# An antibody Fv against a DUF1659 domain-containing protein

The target was a DUF1659 domain-containing protein.

Target sequence: MSSKLQVRVSGIDFTYSEGAISGVTLRFNVTDPLGKINSNGRVDATTEEYMTAHFSEHGIEALPRLVAKKIAERYDIGEDIDLED

Starting Fv, numbered sequentially along its heavy (H:) and light (L:) chains: VH: EVQLQESGPSLVKPSQTLSLTCSVTGDSISRAHWSWIRKFPGNKLEYMGYIEYDGITVYHPSLKSRISITRDTSKNQYYLQLNSVTTEDTATYYCARGDSEYWGQGTSVTVSS VL: DIVLTQSPATLSVTPGDSVSLSCRASQSVLTLLHWYQQKSHESPRLLIKYASELLSGIPSRFSGSGSGTDFTLSINSVETEDFGMYFCQQLSPFSPTFGGGTKLEIK

Backbone model:
């Protein structure tokens, strides 16, 4: 049982150009086992990112991991925050 | 270690259904995608299709009318059925994990009267 | 259908030679292309994923390059265990396809 946030992919929308996938939108929900965060939304992924995840070794966890990565890339939590005395 | 092993008949008569089993150890089939690939005489490979971790199937368009990929998660096995076979279906059949890193050893199937 | 054309069909070399194998796609596959080795009576072995990513345990004399429609597998200083068939594969969730293969054989 994990106390970490859980991402569930609730839907996938493809954009097509000339018969090929040209863009991917992943709709998601976040579940917090601790009940402190509730979130949902969408992220956009490139065709390469989607295909790499889809055929990866991560299986069922691949798209949730991709969503989490896309969200994390958009936050800056201040890695230079000094927590020392 | 993930291991895959094909099993089934080596000889099938035309018009019959070819049925193969892939037995998987070292991974749960409910957590990944699982595929069937075949190699024809003359070294041509064909990706036949796969079953997703949630049970949805994706088939090569040329086979869609006669192929079925199913699974039994309690046995950790997945299956290929190919209906109405002809001599053109003579091939070595492989099962493989969807990321293509793990393959079975292959099983030779001849379709002949 | 995305057609993958491999050339040459056969490449005869002496151990120690360096070689390049070509795979050309009929339309762009971005970097979504794998390379496999298959020796007689063996299953295919994945060498390179996503055009250039060498799998763990594959000798560093193998490398891959390319994107879009033109891809190359290179072998620096061929060793005797390298002889066999080489296949490229494009990724598509709807219709993955393989190239026709290149046979690497001893001269």
């Amino acid at each position: 049982m994990s106390s970490k946030l859980q991402v569930r992919v609730s839907g996938i929308d493809f954009t097509y150009s000339e018969g090929a996938i040209s863009g991917v939108t992943l709709r998601f929900n976040v579940t917090d086992p601790l009940g402190k965060i509730n979130s949902n939304g969408r992220v956009d992924a490139t065709t390469e990112e989607y295909m790499t995840a889809h055929f990866s070794e991560h299986g069922i966890e691949a798209l949730p991991r991709l969503v989490a990565k896309k969200i994390a890339e958009r936050y800056d939590i201040g890695e230079d925050i000094d927590l020392e005395d | 270690e993930v291991q895959l092993q094909e099993s089934g008949p080596s000889l099938v008569k035309p018009s019959q259904t070819l049925s193969l089993t892939c037995s998987v150890t070292g991974d749960s089939i409910s957590r990944a995608h699982w595929s069937w690939i075949r190699k024809f005489p003359g070294n041509k490979l064909e990706y036949m299709g796969y079953i997703e971790y949630d049970g949805i199937t994706v088939y090569h368009p040329s086979l869609k009318s006669r192929i079925s990929i199913t699974r039994d998660t309690s046995k950790n096995q997945y299956y290929l059925q190919l209906n109405s076979v002809t001599t053109e279906d003579t091939a070595t059949y492989y099962c493989a994990r969807g990321d293509s890193e793990y393959w079975g050893q292959g099983t030779s199937v001849t379709v002949s009267s | 259908d995305i057609v993958l054309t491999q050339s040459p069909a056969t490449l005869s070399v002496t151990p120690g030679d360096s070689v390049s194998l070509s795979c050309r796609a009929s339309q762009s596959v971005l970097t979504l292309l794998h390379w496999y080795q298959q020796k007689s009576h063996e299953s295919p072995r994945l060498l390179i994923k996503y055009a250039s990513e060498l799998l763990s345990g594959i000798p560093s004399r193998f490398s891959g390059s390319g994107s879009g429609t033109d891809f190359t597998l290179s072998i620096n200083s061929v060793e005797t265990e390298d002889f066999g068939m080489y296949f490229c594969q494009q990724l598509s969730p709807f219709s993955p396809t393989f190239g026709g293969g290149t046979k690497l054989e001893i001269k």

Every structure and every effect on binding described here was computationally predicted rather than measured.

## Round 1

The first changes were H:Gly98→Tyr/L:Thr31→Ile. The glycine had grazed target Phe55, and the threonine had hydrogen-bonded to target Glu48. Predicted binding was greatly reduced, and no reliable pose emerged. Tyrosine may have been too bulky, and isoleucine lacks a hydrogen-bonding hydroxyl, but their effects could not be separated.

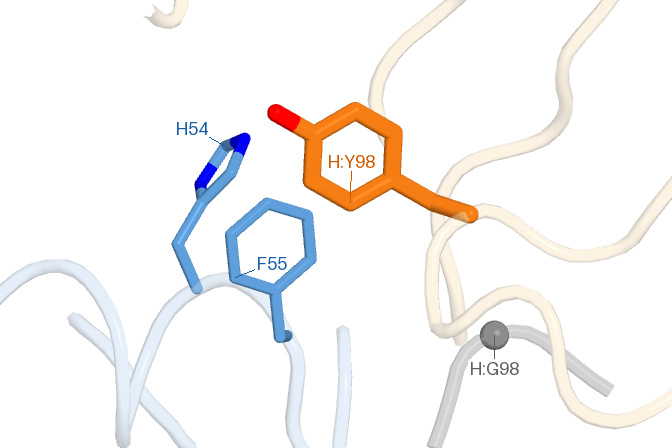
H:Gly98→Tyr beside target His54 and Phe55, with the old side chain gray, the new one orange and target residues blue. Dashes in these pictures mark polar contacts in a single prediction; the description keeps to bonds found in a majority of the models.

## Round 2

Next came H:Ala32→Asn/H:Tyr53→Leu/L:Leu30→His. The alanine had brushed target Gly59, the tyrosine had rested on target Gly59 and Ile60, and the leucine had lain against target Thr47 and Glu48. The variant came out far behind the starting design in the prediction. It could not be placed with confidence, perhaps because two separate packing sites were disturbed together.

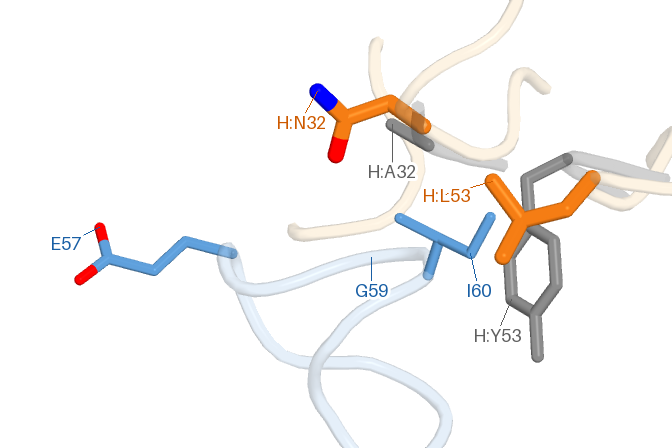
H:Ala32→Asn/H:Tyr53→Leu overlaid on the earlier pose, with target Glu57, Gly59 and Ile60.

## Round 3

L:Thr31→Arg replaced the CDR-L1 threonine that hydrogen-bonded to target Glu48. Predicted binding was essentially unchanged, so the starting design remained the baseline. Arginine kept the backbone hydrogen bond and packed against that glutamate without forming a salt bridge, while H:Glu52 gained contact with target His54. The new packing may have roughly offset the lost side-chain hydrogen bond.

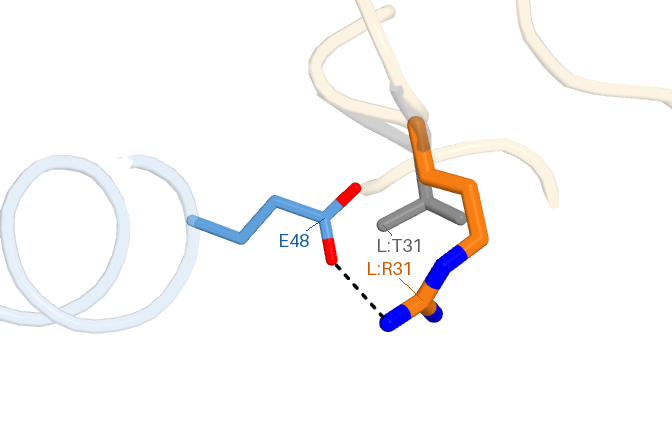
L:Thr31→Arg next to target Glu48.

## Round 4

L:Leu30→Phe altered the residue lying against helical target residues Thr47 and Glu48. Predicted affinity rose, and this became the baseline. Phenylalanine kept both partners, and its broad ring probably covered the helix surface better. Elsewhere, H:His33, H:Tyr50 and L:Leu32 gained packing on target Phe55, His54 and Thr52, respectively, although L:Thr31 lost its backbone hydrogen bond and H:Asp99 left target Ser56.

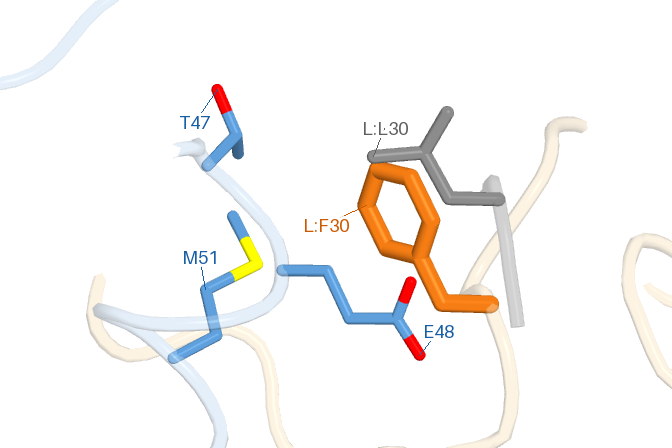
L:Leu30→Phe with target Thr47, Glu48 and Met51.

## Round 5

L:Phe94→Leu exchanged a CDR-L3 ring that contacted target strand residues Phe14 and Ile21. The change was predicted to destabilize the complex severely, leaving no trustworthy pose. Since leucine is also hydrophobic, this patch seemed to need the reach or flat shape of the ring.

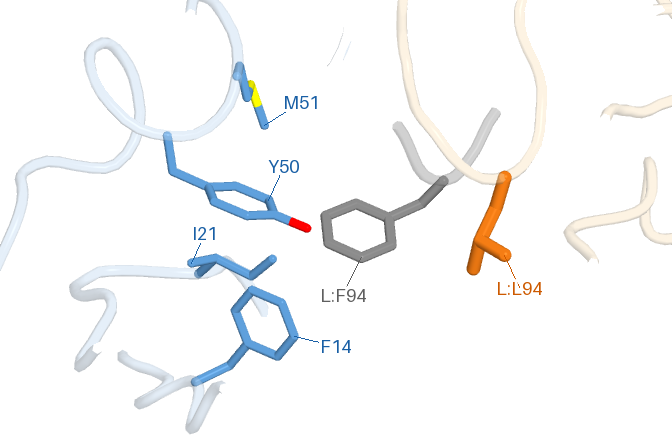
L:Phe94→Leu overlaid on the earlier pose, with target Phe14, Ile21, Tyr50 and Met51.

## Round 6

This round combined L:Phe30→His/L:Pro93→Tyr. The phenylalanine had covered target Thr47 and Glu48, and the proline had met target Met51, His54 and Phe55. The pair came out behind in the prediction. The pose shifted, with histidine only grazing target Glu48 and tyrosine only grazing target Thr47. New hydrogen bonds appeared elsewhere, but H:Arg31 lost its salt bridge to target Glu61. A more polar ring at one site and added bulk at the other may have unseated the Fv.

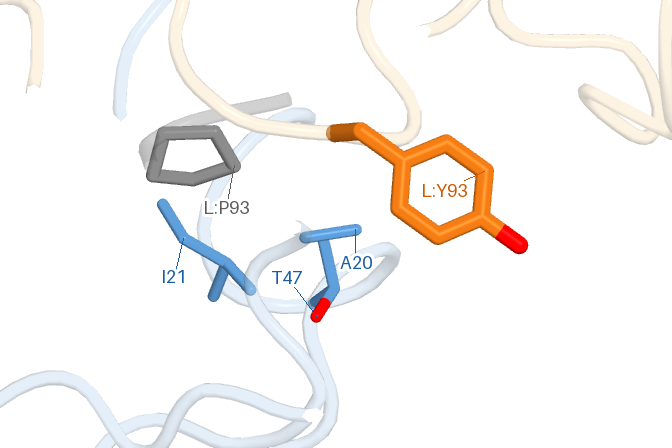
L:Pro93→Tyr with target Ala20, Ile21 and Thr47, the old binder overlaid on the new pose.

## Round 7

H:Tyr53→Gln/L:Phe94→Leu replaced the rings resting on target Gly59 and Ile60 and on target Phe14 and Ile21, respectively. Predicted affinity fell sharply, and the pose was uncertain. The leucine change had already done similar harm alone, so little could be learned about glutamine.

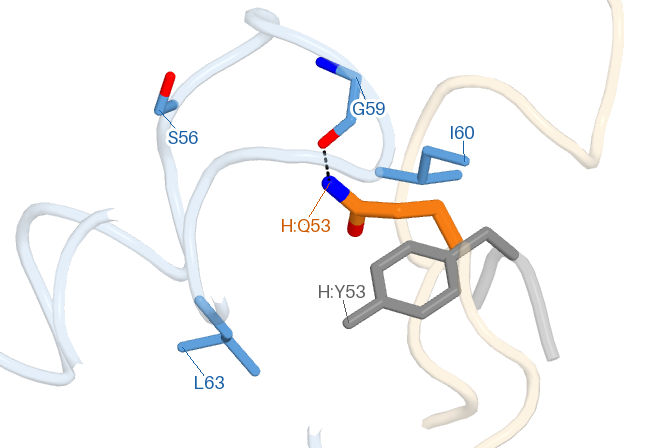
H:Tyr53→Gln near target Ser56, Gly59, Ile60 and Leu63.

## Round 8

The changes were H:Tyr53→Trp/L:Phe30→Val/L:Leu32→Ile. On the target, the tyrosine had touched Gly59 and Ile60, the phenylalanine Thr47 and Glu48, and the leucine Met51 and Thr52. Together they were expected to hurt badly, and no dependable complex was modelled. Valine and isoleucine branch near the backbone and may have fitted the helix poorly, though tryptophan's bulk could also have been responsible.

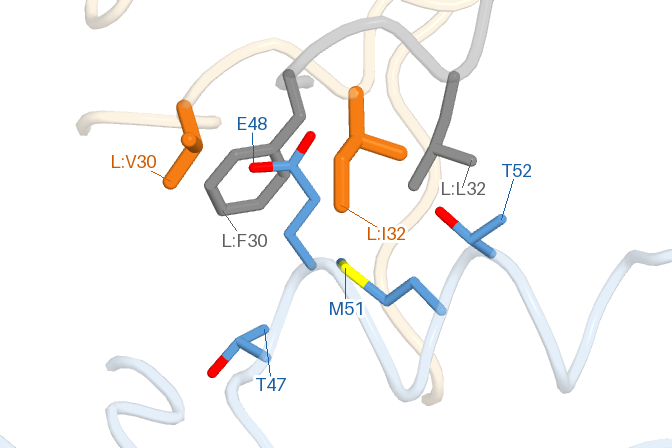
L:Phe30→Val/L:Leu32→Ile beside target Thr47, Glu48, Met51 and Thr52.

## Round 9

H:Glu52→Leu changed a CDR-H2 residue that lay against target His54. Predicted binding was drastically reduced, with no convincing pose. That packing contact alone did not explain so large an effect. Possibly the carboxylate suited the histidine's polar surroundings or supported the antibody loop.

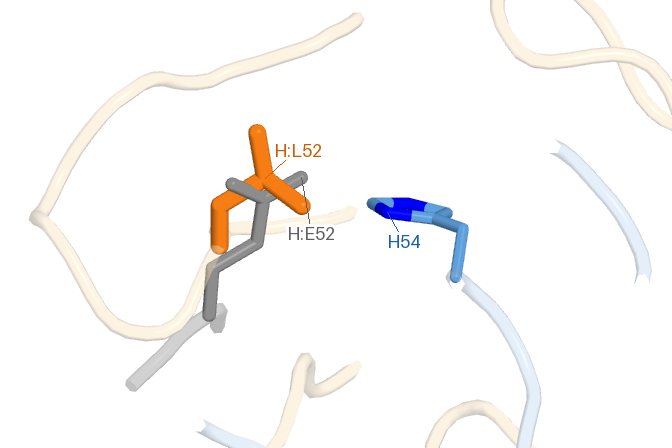
H:Glu52→Leu next to target His54.

## Round 10

H:His33→Asn/L:Glu53→Thr/L:Pro93→Gln followed. The histidine had hydrogen-bonded to the backbone of target His54 and packed against it and target Phe55. The proline had touched both, plus target Met51, whereas the glutamate had no steady partner. The variant finished far behind the baseline in the prediction. Its placement was unresolved, but putting polar amides in place of two rings plausibly weakened packing around target Phe55.

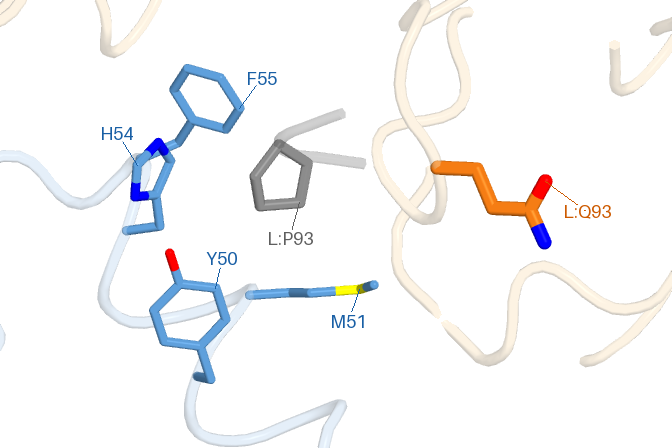
L:Pro93→Gln overlaid on the earlier pose, with target Tyr50, Met51, His54 and Phe55.

## Round 11

H:Gly98→Val/H:Asp99→Glu altered neighbours in CDR-H3. The glycine had skimmed target Phe55, and the aspartate had sat against target Glu57 despite their like charges. Predicted affinity fell steeply, and no pose was reliable. Valine may have crowded a tight spot, while glutamate kept the negative charge on a longer side chain.

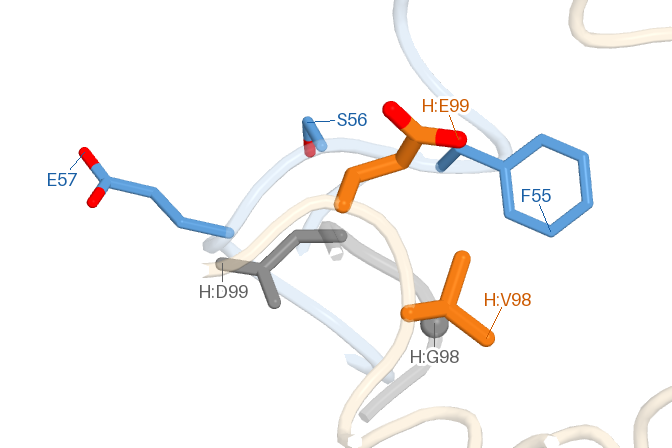
H:Gly98→Val/H:Asp99→Glu overlaid on the earlier pose, with target Phe55, Ser56 and Glu57.

## Round 12

Next was H:Arg31→Tyr/H:Glu52→Thr/H:Gly98→Leu. The arginine had formed a salt bridge with target Glu61 and met target Ile60 through packing and a backbone hydrogen bond. The glutamate had contacted target His54, and the glycine had brushed target Phe55. The set was predicted to destabilize the complex greatly. With no credible pose, the cause stayed open, though tyrosine could not keep the salt bridge and leucine may have been too large.

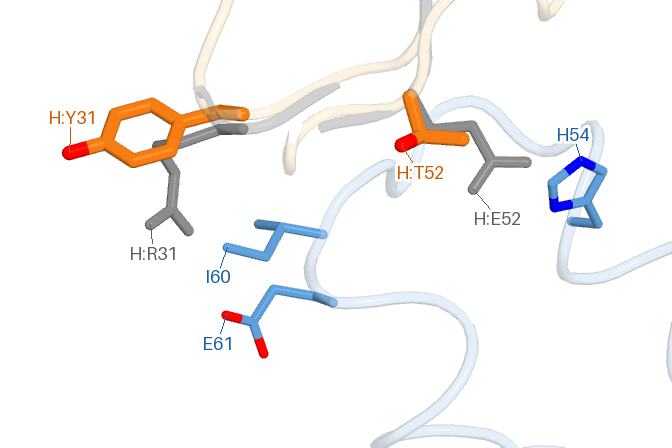
H:Arg31→Tyr/H:Glu52→Thr with target His54, Ile60 and Glu61.

## Round 13

H:Ala32→Lys/L:Thr31→Arg replaced residues that, in this baseline, only lightly touched target Gly59 and Glu48, respectively. Predicted binding was improved, and both were carried forward. Lysine hydrogen-bonded to the backbone of target Glu57 and packed against target Gly59, while arginine formed a salt bridge with target Glu48. Long, positive side chains probably suited this acidic surface. Arginine's neutral result in round 3 hinted that lysine mattered more, but that test had used a different baseline.

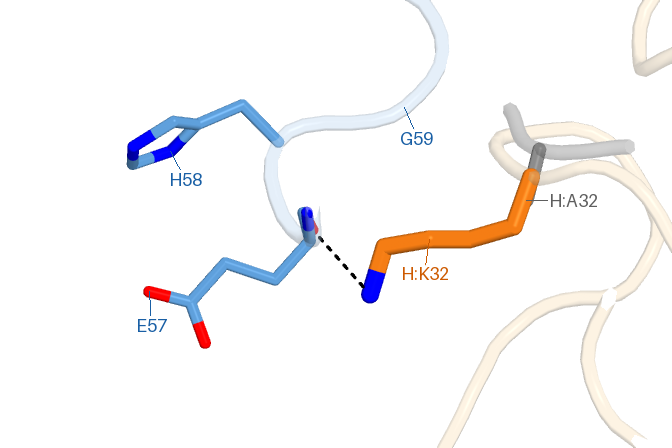
H:Ala32→Lys beside target Glu57, His58 and Gly59.

## Round 14

H:His33→Asn was now tried alone, replacing the ring that packed against target His54 and Phe55 and hydrogen-bonded to the former's backbone. The change was expected to hurt and was not kept. Asparagine preserved the hydrogen bond but lost the packing, and contacts gained elsewhere, including a salt bridge from H:Arg97 to target Glu57, did not compensate. The ring's surface therefore seemed to matter.

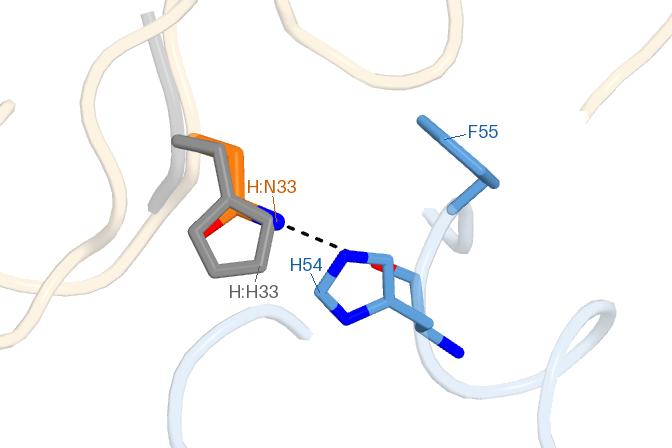
H:His33→Asn with target His54 and Phe55.

## Round 15

This round made H:Gly98→Ala/L:Pro93→Ile/L:Pro96→Val. The glycine had grazed target Phe55, L:Pro93 had met target Met51 and His54, and L:Pro96 had rested on target Phe55. The variant came out ahead in the prediction and became the baseline. Valine kept the packing on target Phe55, while alanine and isoleucine made only glancing contacts. H:Lys32, H:Tyr50 and H:Asp99 gained packing on target His58, His54 and Ser56, respectively, though other contacts were lost, including that of L:Phe94 with target Ile21. The new side chains' own contacts did not explain the gain; the loops may have settled differently.

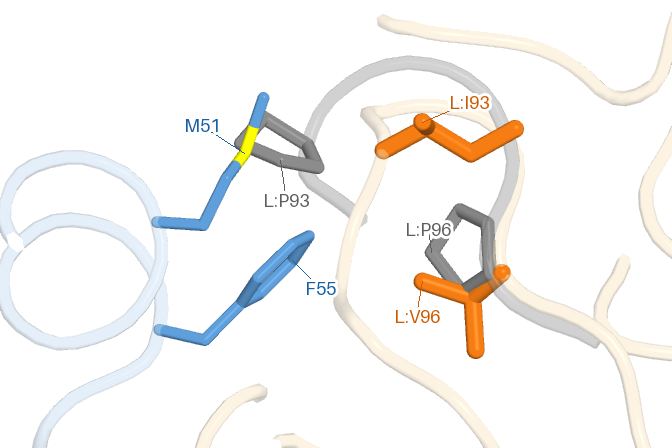
L:Pro93→Ile/L:Pro96→Val with target Met51 and Phe55, the old binder overlaid on the new pose.

## Round 16

The changes were H:Tyr53→Lys/H:Ala98→Trp/L:Phe94→Thr. On the target, the tyrosine had covered Gly59 and Ile60, the alanine had brushed Phe55, and the phenylalanine had nestled among Phe14, Tyr50, Met51 and His54. Predicted affinity fell far below the baseline's, and the Fv could not be confidently placed. Losing either ring, or forcing tryptophan into a small site, could have been the cause.

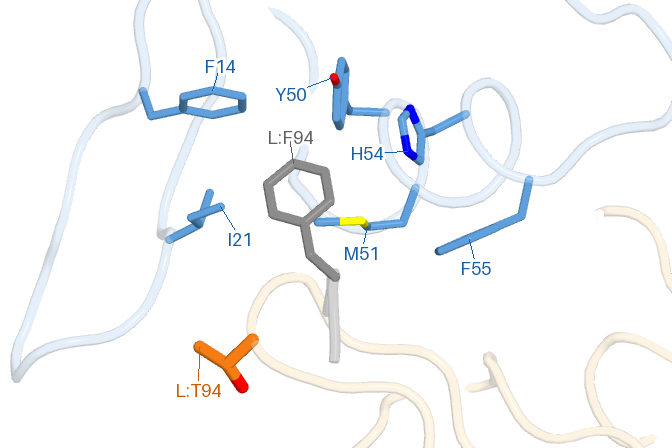
L:Phe94→Thr overlaid on the earlier pose, with target Phe14, Ile21, Tyr50, Met51, His54 and Phe55.

## What this target wants from a binder

The best design came from round 15 and was far ahead of the start in the prediction. It carried H:Ala32→Lys/H:Gly98→Ala/L:Leu30→Phe/L:Thr31→Arg/L:Pro93→Ile/L:Pro96→Val.

Final Fv: VH: EVQLQESGPSLVKPSQTLSLTCSVTGDSISRKHWSWIRKFPGNKLEYMGYIEYDGITVYHPSLKSRISITRDTSKNQYYLQLNSVTTEDTATYYCARADSEYWGQGTSVTVSS VL: DIVLTQSPATLSVTPGDSVSLSCRASQSVFRLLHWYQQKSHESPRLLIKYASELLSGIPSRFSGSGSGTDFTLSINSVETEDFGMYFCQQLSIFSVTFGGGTKLEIK

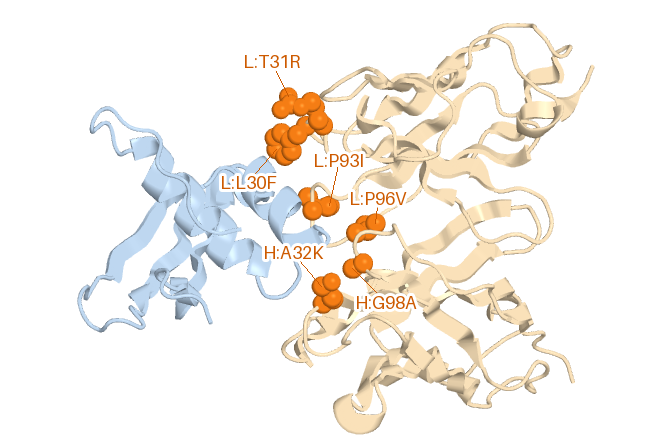
The final complex, with the target pale blue, the binder pale orange and side chains that differ from the start as orange spheres.

The predictions favored rings and hydrophobic side chains around target His54 and Phe55, supplied by H:His33, H:Tyr50, L:Leu91 and L:Val96. Single changes supported histidine over asparagine at H:33 and phenylalanine over leucine at both L:30 and L:94. L:Leu32 on the target helix and H:Tyr53 on target Gly59 and Ile60 extended the packing, though neither was tested alone.

Along the target's acidic loop, the predictions favored long, positive side chains, with H:Arg31 pairing with target Glu61 and H:Lys32 reaching the backbone of target Glu57. The case for L:Arg31 was weaker, since its salt bridge was not among the final contacts.

They argued against removing the interface's aromatic rings, against leucine at H:52, and against anything larger than alanine at H:98, although that size limit was inferred only from combined changes.